The target was a DUF5776 domain-containing protein from Lactobacillaceae: MTDNLEHRMFLGRVVTTDDFSSDKSLVQVGGIWYRYHLSGNSTYQDGTDYQVVNNTGNTLHLQKIK

The starting antibody Fv, with each chain numbered sequentially, was: VH: QVQLVQSGAEVKKPGASVKVSCKASGYTFTKHSMHWVRQAPGQGLEWIGYIDPEYGDAYYNQKFKNRVTMTRDTSTSTAYMELSRLRSEDTAVYYCARLNPIKKHSSNSLDIWGQGTTLTVSS VL: DIQMTQSPSSLSASVGDRVTITCKASQSLSFDGYNFLNWYQQKPGKAPKLLIYAASRLQSGVPSRFSGSGSGTDFTLTISPVQAEDFATYYCQQNSDSPFTFGAGTKLELK

This is the structural model for those sequences.
Amino acid sequence: MTDNLEHRMFLGRVVTTDDFSSDKSLVQVGGIWYRYHLSGNSTYQDGTDYQVVNNTGNTLHLQKIK
Amino acid sequence: QVQLVQSGAEVKKPGASVKVSCKASGYTFTKHSMHWVRQAPGQGLEWIGYIDPEYGDAYYNQKFKNRVTMTRDTSTSTAYMELSRLRSEDTAVYYCARLNPIKKHSSNSLDIWGQGTTLTVSS
Amino acid sequence: DIQMTQSPSSLSASVGDRVTITCKASQSLSFDGYNFLNWYQQKPGKAPKLLIYAASRLQSGVPSRFSGSGSGTDFTLTISPVQAEDFATYYCQQNSDSPFTFGAGTKLELK
């Protein structure tokens, strides 16, 4: 993967519970549903906000916000 | 009740620009991306790009490079697509379509479409 | 870009027939059981209408004679039985990777 616009997608965007699909496999950011990966191989927690910290192609990397 | 209503037909000369509007009603405009798709006479569908109405960020098919600009006015629930440096190949019907709001088995489908805006580019 | 190969380009059918339209993607559209493949119907002079989303899910208000199947790179739209109002052009679209490309379309005509 080379440095391009995809590596900078949505950096810093905050997502909340309502932005996730019903089964929590996808997250909607910028009006499109994406796959995601949680930092540290954690699992999704209800009521927790997350922040986009990177992406690999069309997979967003999310980090828990306290 | 959900409806997308587009601006009327346009006739332009090569090198000009066109701005098409798409007014949304019956849903929360800022919550769902607005996509633009075109169809040349007798041809298939071609995706142009989309805008996130909440933040105003737009994402374009590279084919249109620096010729397309998508904007919106949240106070009127209206999306806009501007295409510049028009060529005869840009003659097409231009559609707006919203992202399907469904959260179960989401697939980025486009569930509601505008009626289309015909653009003719001729000398 | 993901190429979408749709076949056949046209076919003729009678009311009551079963017809099958296929769509093949140049790379997988399936991710964790999600299929980013959608089907649309378009009649002359009209905007496209969503029929099937996520490869196999029937859009609200669409008759059950329409069905979709497939995963990975190979997808199928089936109409059974064909009705008079089904003569139209059908498009698949992948919505996995930008640009969100369409198949070239399949025109279903009355025999």
């Amino acid at each position: 993967m080379t440095d391009n616009l995809e590596h900078r997608m949505f950096l810093g965007r905050v997502v909340t519970t309502d932005d996730f699909s019903s089964d929590k496999s996808l997250v909607q950011v910028g009006g499109i549903w994406y796959r995601y990966h949680l930092s540290g191989n954690s699992t999704y927690q209800d009521g927790t906000d997350y922040q986009v910290v990177n992406n690999t192609g069309n997979t967003l990397h999310l980090q828990k916000i306290k | 009740q959900v409806q997308l209503v587009q601006s009327g037909a346009e006739v332009k000369k090569p090198g000009a620009s066109v701005k098409v509007s798409c007014k949304a009603s019956g849903y929360t405009f800022t919550k769902h991306s607005m996509h633009w798709v075109r169809q040349a006479p007798g041809q298939g569908l071609e995706w142009i790009g989309y805008i996130d109405p909440e933040y105003g960020d737009a994402y374009y098919n590279q084919k249109f490079k620096n010729r397309v600009t998508m904007t919106r006015d949240t106070s009127t629930s209206t999306a806009y697509m501007e295409l510049s440096r028009l060529r005869s190949e840009d003659t097409a019907v231009y559609y707006c379509a919203r992202l399907n709001p469904i959260k179960k088995h989401s697939s980025n489908s486009l569930d509601i479409w505008g009626q289309g805006t015909t653009l003719t580019v001729s000398s | 870009d993901i190429q979408m190969t749709q076949s056949p380009s046209s076919l003729s059918a009678s009311v009551g027939d079963r017809v099958t339209i296929t769509c093949k993607a140049s790379q997988s559209l399936s991710f964790d059981g999600y299929n980013f493949l959608n089907w649309y119907q378009q009649k002359p002079g009209k905007a496209p209408k969503l029929l099937i989303y996520a490869a196999s899910r029937l859009q609200s208000g669409v008759p059950s004679r329409f069905s979709g199947s497939g995963s990975g790179t190979d997808f199928t739209l089936t109409i059974s039985p064909v009705q008079a109002e089904d003569f139209a052009t059908y498009y698949c679209q992948q919505n996995s990777d930008s640009p969100f490309t369409f198949g070239a379309g399949t025109k279903l005509e009355l025999k």

All structures and binding outcomes here were predicted by computation, not measured.

The first step combined heavy K31N, D57A and N108G, and the variant was predicted to trail the starting design, which served as the reference. Heavy D57 had formed a salt bridge with target R13, heavy N108 had packed against target I32 and W33 and hydrogen-bonded to the W33 backbone, and heavy K31 had only grazed target Q28. The variant had no reliable pose, and no single substitution could be blamed.

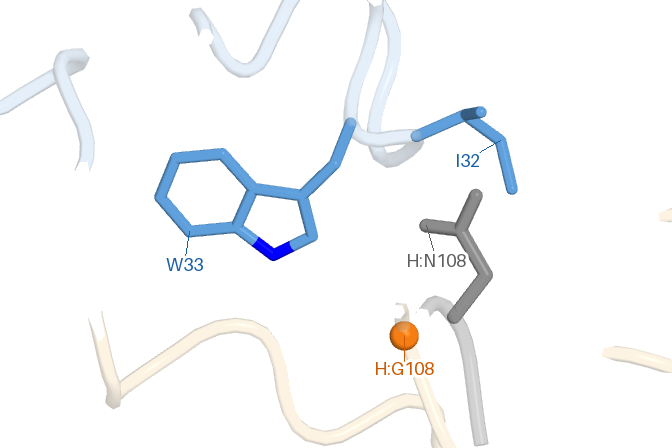
Heavy N108G is overlaid on the earlier pose beside target I32 and W33, with the old residue gray, the new one orange and the target's residues blue. The close-ups each come from a single predicted structure, whose polar contacts are dashed; some don't hold up in repeat predictions, and the text doesn't count them.

When heavy Y55D went into the binder, predicted affinity fell. The tyrosine had rested against target R13. An aspartate might seem a natural partner for arginine, but no convincing complex emerged. Heavy D52 and D57 already paired with that arginine, so another acid may have crowded in too much negative charge.

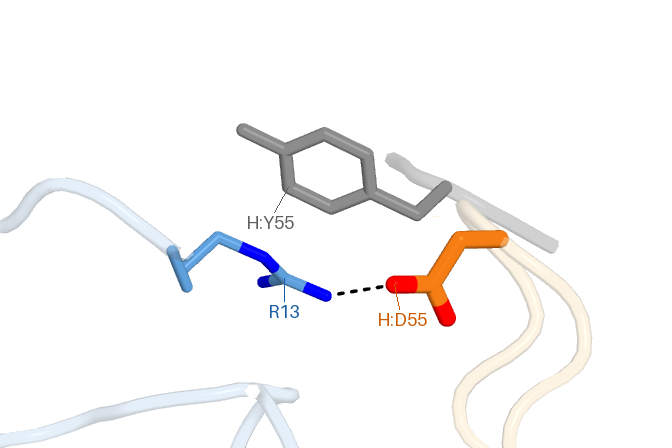
Heavy Y55D is shown with target R13.

For heavy S33R, D52N and Y59W together, modeled binding deteriorated. Heavy S33 had hydrogen-bonded to the backbone of target G31, heavy D52 had paired with target R13, and heavy Y59 had leaned on target F10. Added bulk or lost charge could each have hurt, but the variant could not be placed with confidence.

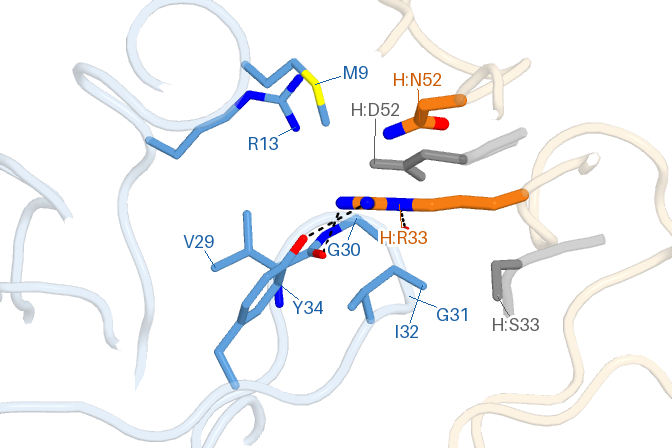
Heavy S33R and D52N appear among target residues including R13, G30, G31 and I32.

Heavy Y55F against the reference was a predicted tie, and the tyrosine stayed. Phenylalanine only brushed target R13, and heavy L99 lost its packing against target I32. Apparently neither the hydroxyl nor close contact with the arginine mattered much at this position.

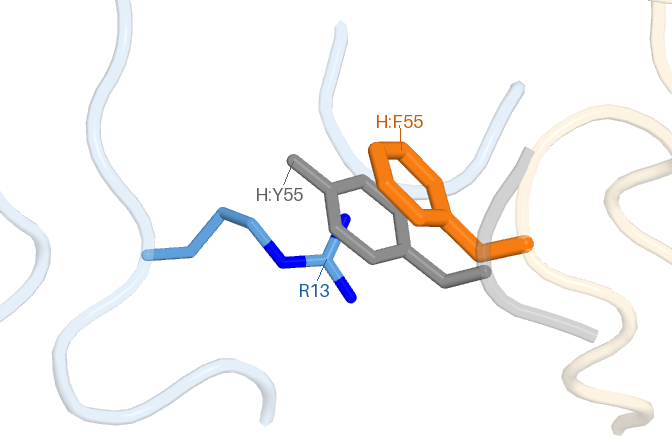
Heavy Y55F is drawn beside target R13.

Heavy Y50N, Y55A and S106Y together greatly strengthened predicted binding, and this variant became the reference. Heavy S106, in CDR-H3, had touched only target W33. The tyrosine packed against target S21, L26 and W33 and hydrogen-bonded to the side chain and backbone of target S22. Meanwhile, heavy N50 gave up a hydrogen bond to target Y34 and most contact with target I32, and heavy A55 scarcely reached target R13.

Nearby, heavy S33 shifted from target G31 to I32, and heavy P101 gained contact with target Q28. The new tyrosine, offering both a broad ring and a polar tip, was the likeliest source of the gain, though it was never tried alone.

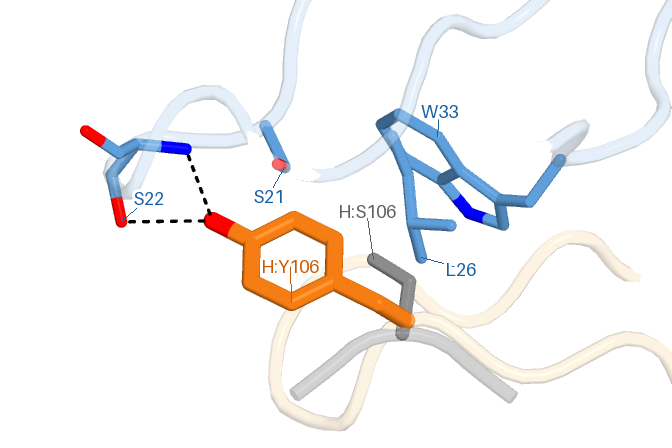
Heavy S106Y is shown with target S21, S22, L26 and W33.

With heavy P101S, the binder was expected to come out behind the reference. This CDR-H3 proline had packed against target Q28, G31 and W33, with a backbone hydrogen bond to the tryptophan. Serine hydrogen-bonded to target Q28 and G31 instead, while heavy Y106 lost its bonds to target S22. Proline's rigid ring may have held the loop in a shape that served its neighbors too.

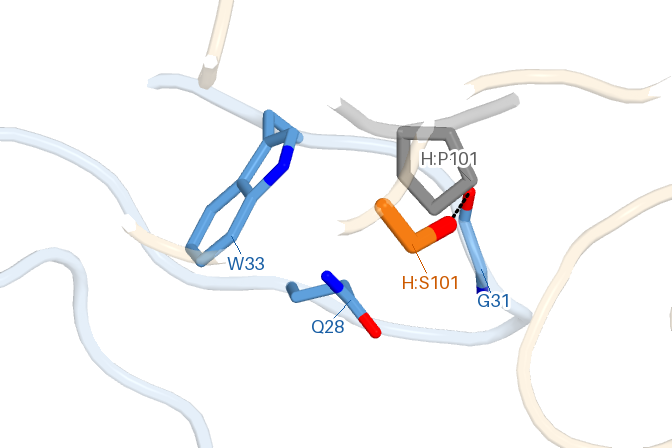
Heavy P101S appears beside target Q28, G31 and W33.

Putting light D97Q into CDR-L3 lowered computed affinity. The aspartate had formed a salt bridge with target R35 and packed against target N58, whereas glutamine only skimmed target G57 and N58. Glutamine is polar but neutral, so the missing charge was a plausible cause.

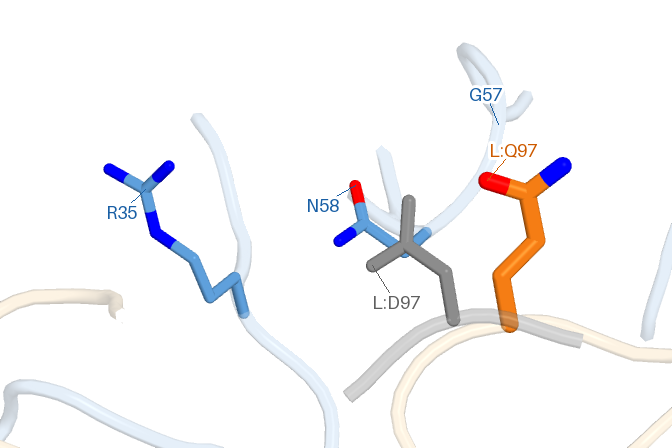
Light D97Q is drawn with target R35, G57 and N58.

For heavy Y59Q, predicted binding remained about the same, and the substitution was not kept. The tyrosine had packed against target M9 and F10 and hydrogen-bonded to the F10 backbone. Glutamine bonded to target Y34 instead, which may have made up for the loss.

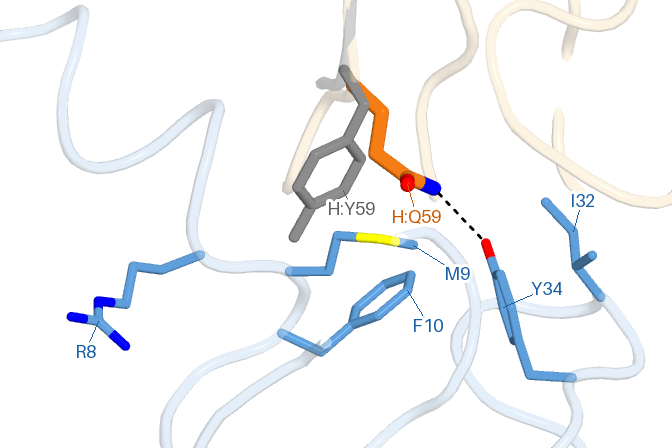
Heavy Y59Q is shown among target R8, M9, F10, I32 and Y34.

Heavy N108D versus the reference gave a large predicted advantage to the reference. The asparagine had nestled against target I32 and W33 and hydrogen-bonded to the W33 backbone, and the variant yielded no dependable pose. Aspartate has nearly the same shape, but its charged side chain cannot donate a hydrogen bond and is costly to bury. Either difference could explain the drop.

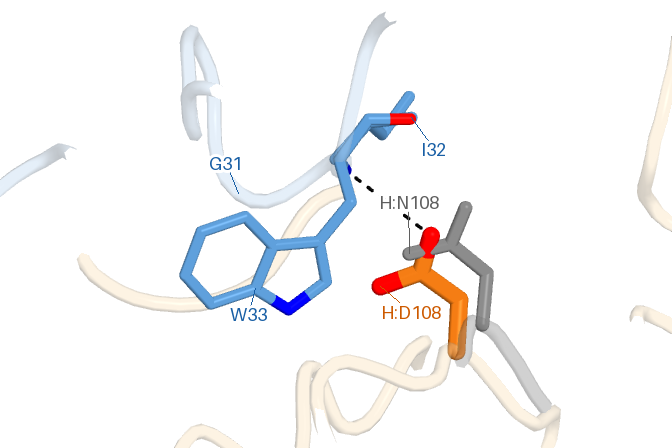
Heavy N108D appears with target G31, I32 and W33.

Heavy L99I weakened modeled binding. Leucine had packed against target I32, while isoleucine met target G31. Heavy P101 also lost its packing with target Q28 and G31 and its backbone bond to target W33. Moving the side chain's branch closer to the backbone probably disturbed the fit of CDR-H3.

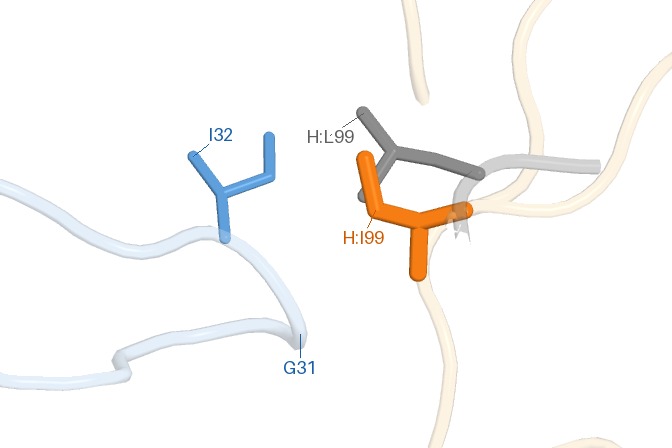
Heavy L99I is drawn beside target G31 and I32.

A binder carrying light F31M was predicted to fall behind the reference. Both side chains lay against target R35, but with methionine, light D32 lost its packing against target S25, as did light D97 against target N58. A flat, rigid ring may have supported the surrounding loops better than a flexible chain.

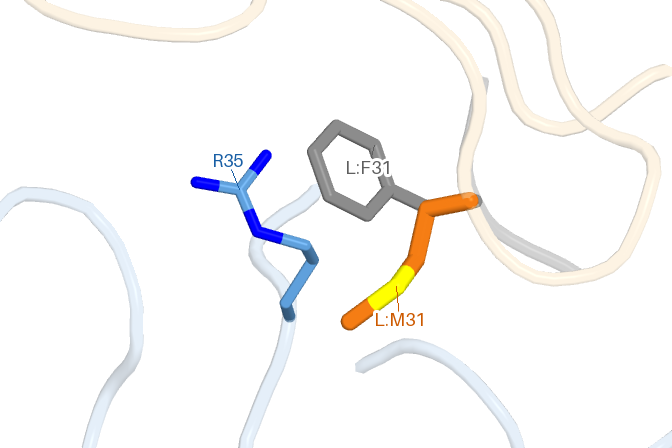
Light F31M is shown with target R35.

When light S98Y went in, predicted affinity rose, and the variant became the reference. The serine had offered only a backbone hydrogen bond to target N58. Tyrosine kept it, packed against target M9, Y34 and N58, and hydrogen-bonded to target Y34. Light F31 also gained contact with target S25 and L26, and light D32 bonded to target S25. These additions seemed to outweigh losses elsewhere, including the hold of heavy Y59 on target F10.

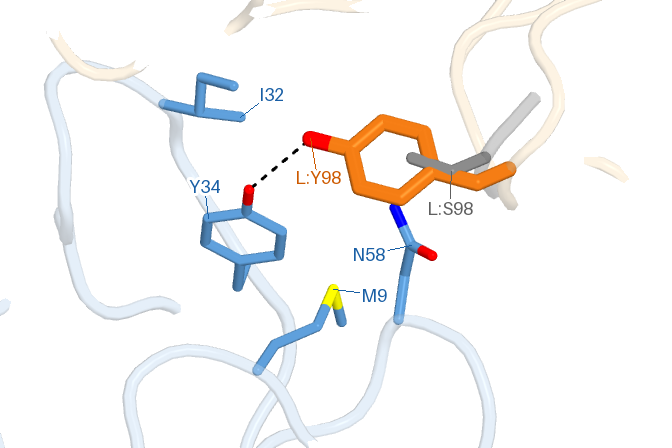
Light S98Y appears among target M9, I32, Y34 and N58.

For heavy N50Y, a return to the starting residue, computed binding was essentially unchanged, so asparagine stayed. Where asparagine had hardly touched target I32, tyrosine packed against it and regained the hydrogen bond to target Y34, while heavy D52 lost contact with target G30. The fuller local contact brought no clear benefit.

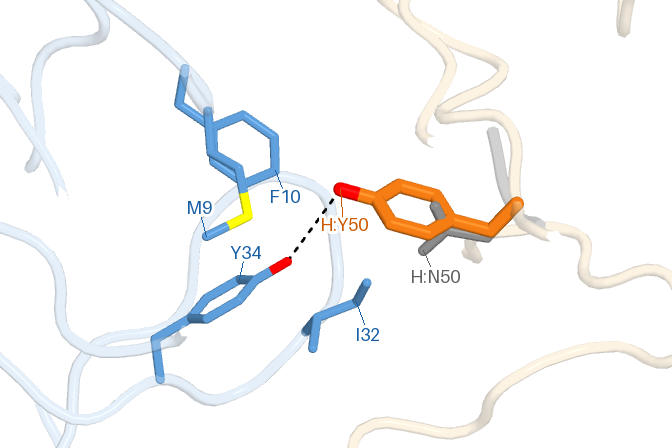
Heavy N50Y is drawn with target M9, F10, I32 and Y34.

Heavy N108D, set against the updated reference, left the predicted advantage with the reference by a wide margin. Asparagine had still packed against target W33 and bonded to its backbone, and aspartate again gave no trustworthy pose. The added light-chain contacts evidently could not compensate.

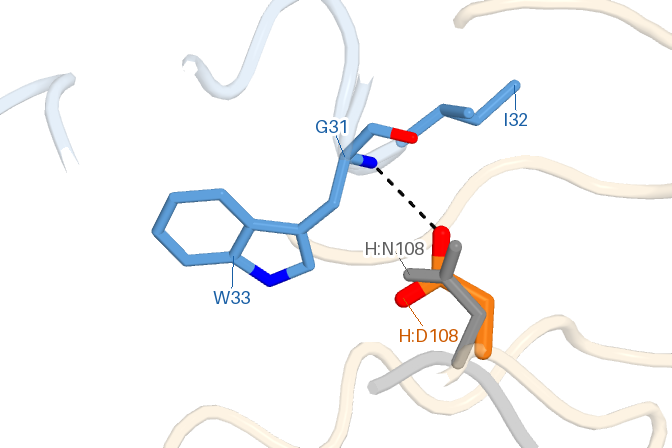
Heavy N108D is shown beside target G31, I32 and W33.

Light S96Y strengthened predicted binding and was carried into the reference. Serine had hydrogen-bonded to target R35 through both backbone and side chain. Tyrosine kept the backbone bond and packed against the arginine, while light Y34 gained contact with target S25. Aromatic rings often sit well against arginine, and that broader surface may have been worth more than the serine's side-chain bond.

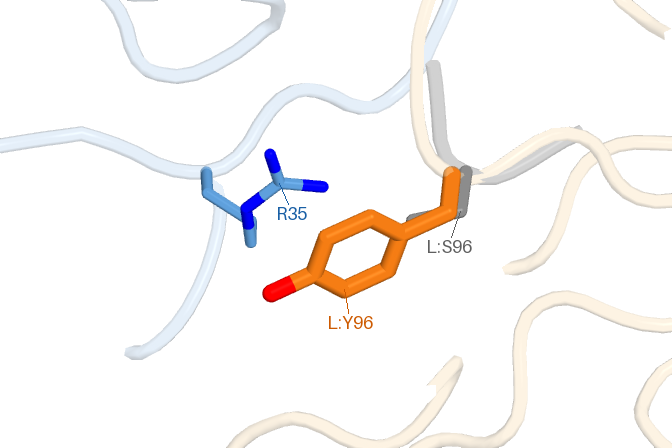
Light S96Y appears with target R35.

With heavy N50Y, light F31E and light Y98F combined, the binder was expected to finish far behind the reference. Heavy Y50 recovered the contacts that had made little difference earlier. Light E31 gained a salt bridge with target R35 but lost the ring's packing against target S25 and L26, and other CDR-L1 contacts with that patch disappeared too. Light F98 kept its packing but lost the hydrogen bonds to target Y34 and N58. The light-chain substitutions were the likelier causes, though this step could not separate them.

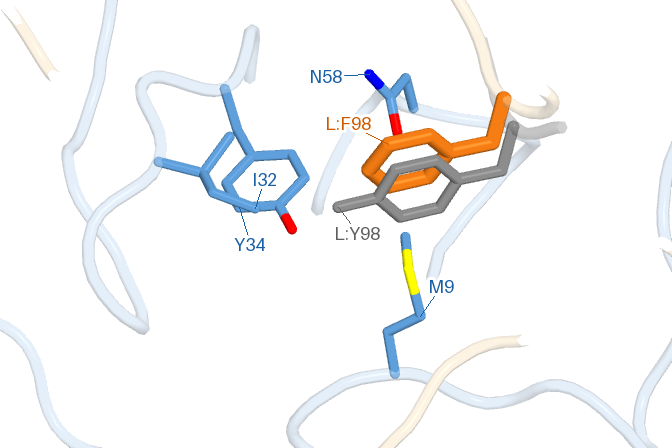
Light Y98F is drawn among target M9, I32, Y34 and N58.

When heavy P101S, light Y34I and light Y96D went in together, modeled affinity fell sharply. Heavy S101, already unfavorable alone, again lacked the backbone bond to target W33. Light I34 still touched target L26 but lost the tyrosine's hydrogen bond to target D23 and its packing against target D23 and S25. Light D96 traded packing against target R35 for a salt bridge and bonded to target N58. The new polar contacts apparently did not offset the combined losses.

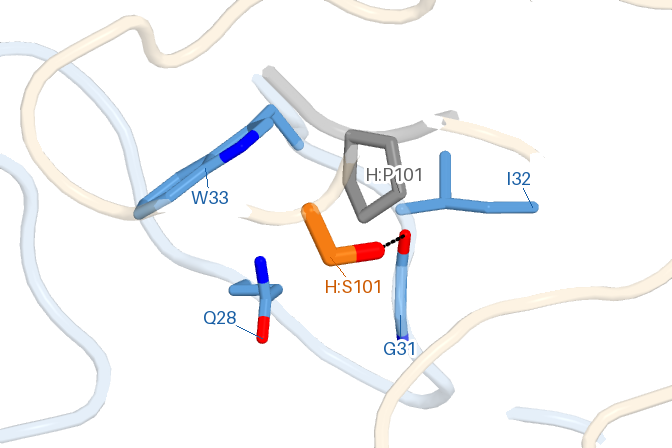
Heavy P101S is shown with target Q28, G31, I32 and W33.

For heavy A55E, I102V and N108L, predicted binding deteriorated greatly, and no reliable pose was found. Heavy A55 had only grazed target R13, while heavy N108 and the backbone of heavy I102 had hydrogen-bonded to target W33. Losing the amide at heavy 108 and adding an acid at heavy 55 both echoed earlier setbacks, but each substitution's share remained unknown.

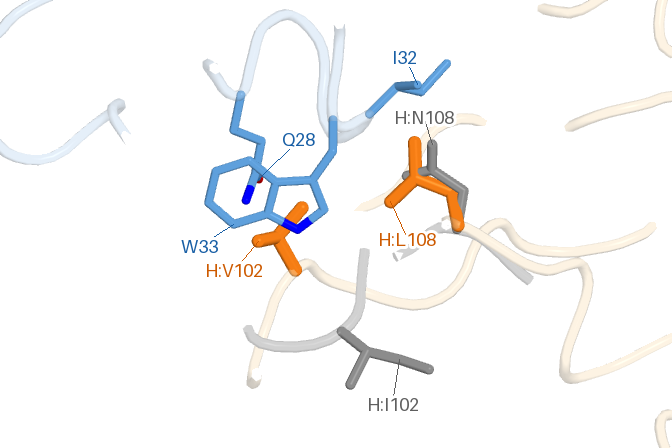
Heavy N108L and I102V are overlaid on the earlier pose with target Q28, I32 and W33.

The best design overall carried heavy Y50N, Y55A and S106Y with light S96Y and S98Y. It had a confidently modeled interface and was predicted to bind far better than the start. Its sequence was: VH: QVQLVQSGAEVKKPGASVKVSCKASGYTFTKHSMHWVRQAPGQGLEWIGNIDPEAGDAYYNQKFKNRVTMTRDTSTSTAYMELSRLRSEDTAVYYCARLNPIKKHYSNSLDIWGQGTTLTVSS VL: DIQMTQSPSSLSASVGDRVTITCKASQSLSFDGYNFLNWYQQKPGKAPKLLIYAASRLQSGVPSRFSGSGSGTDFTLTISPVQAEDFATYYCQQNYDYPFTFGAGTKLELK

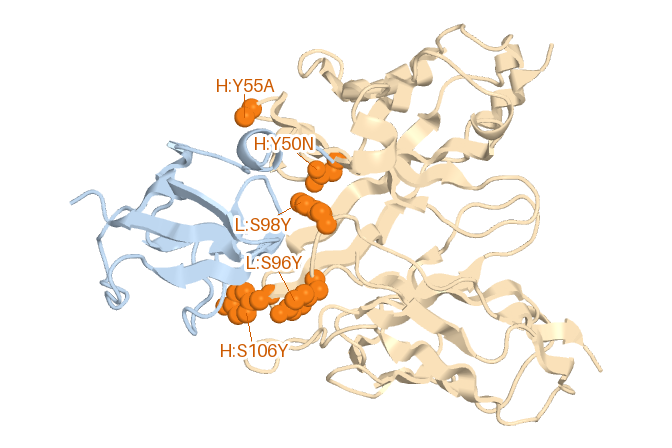
The whole final complex shows the target in pale blue, the binder in pale orange and the side chains that differ from the start as orange spheres.

The predictions favored a binder whose CDR-H3 fitted closely around target G31, I32 and W33. That meant leucine at heavy 99, proline at heavy 101, a neutral asparagine at heavy 108 and, probably, a tyrosine at heavy 106 reaching target S22. Heavy D52 and D57 supplied salt bridges to target R13, though neither was varied alone.

On the light chain, the predictions favored aromatic surface alongside one well-placed acid. Light F31, Y96 and D97 met target R35, light Y98 covered target M9, Y34 and N58, and the CDR-L1 rings lay against target D23, S25 and L26.

Heavy 50 and 59 tolerated either a tyrosine or an amide side chain, and heavy 55 did not appear to need its ring. The changes to avoid, by these predictions, were an acid at heavy 108 or 55, even modest reshaping at heavy 99 or 101, loss of the charge at light 97 and, less certainly, trading a light-chain ring for another salt bridge to target R35.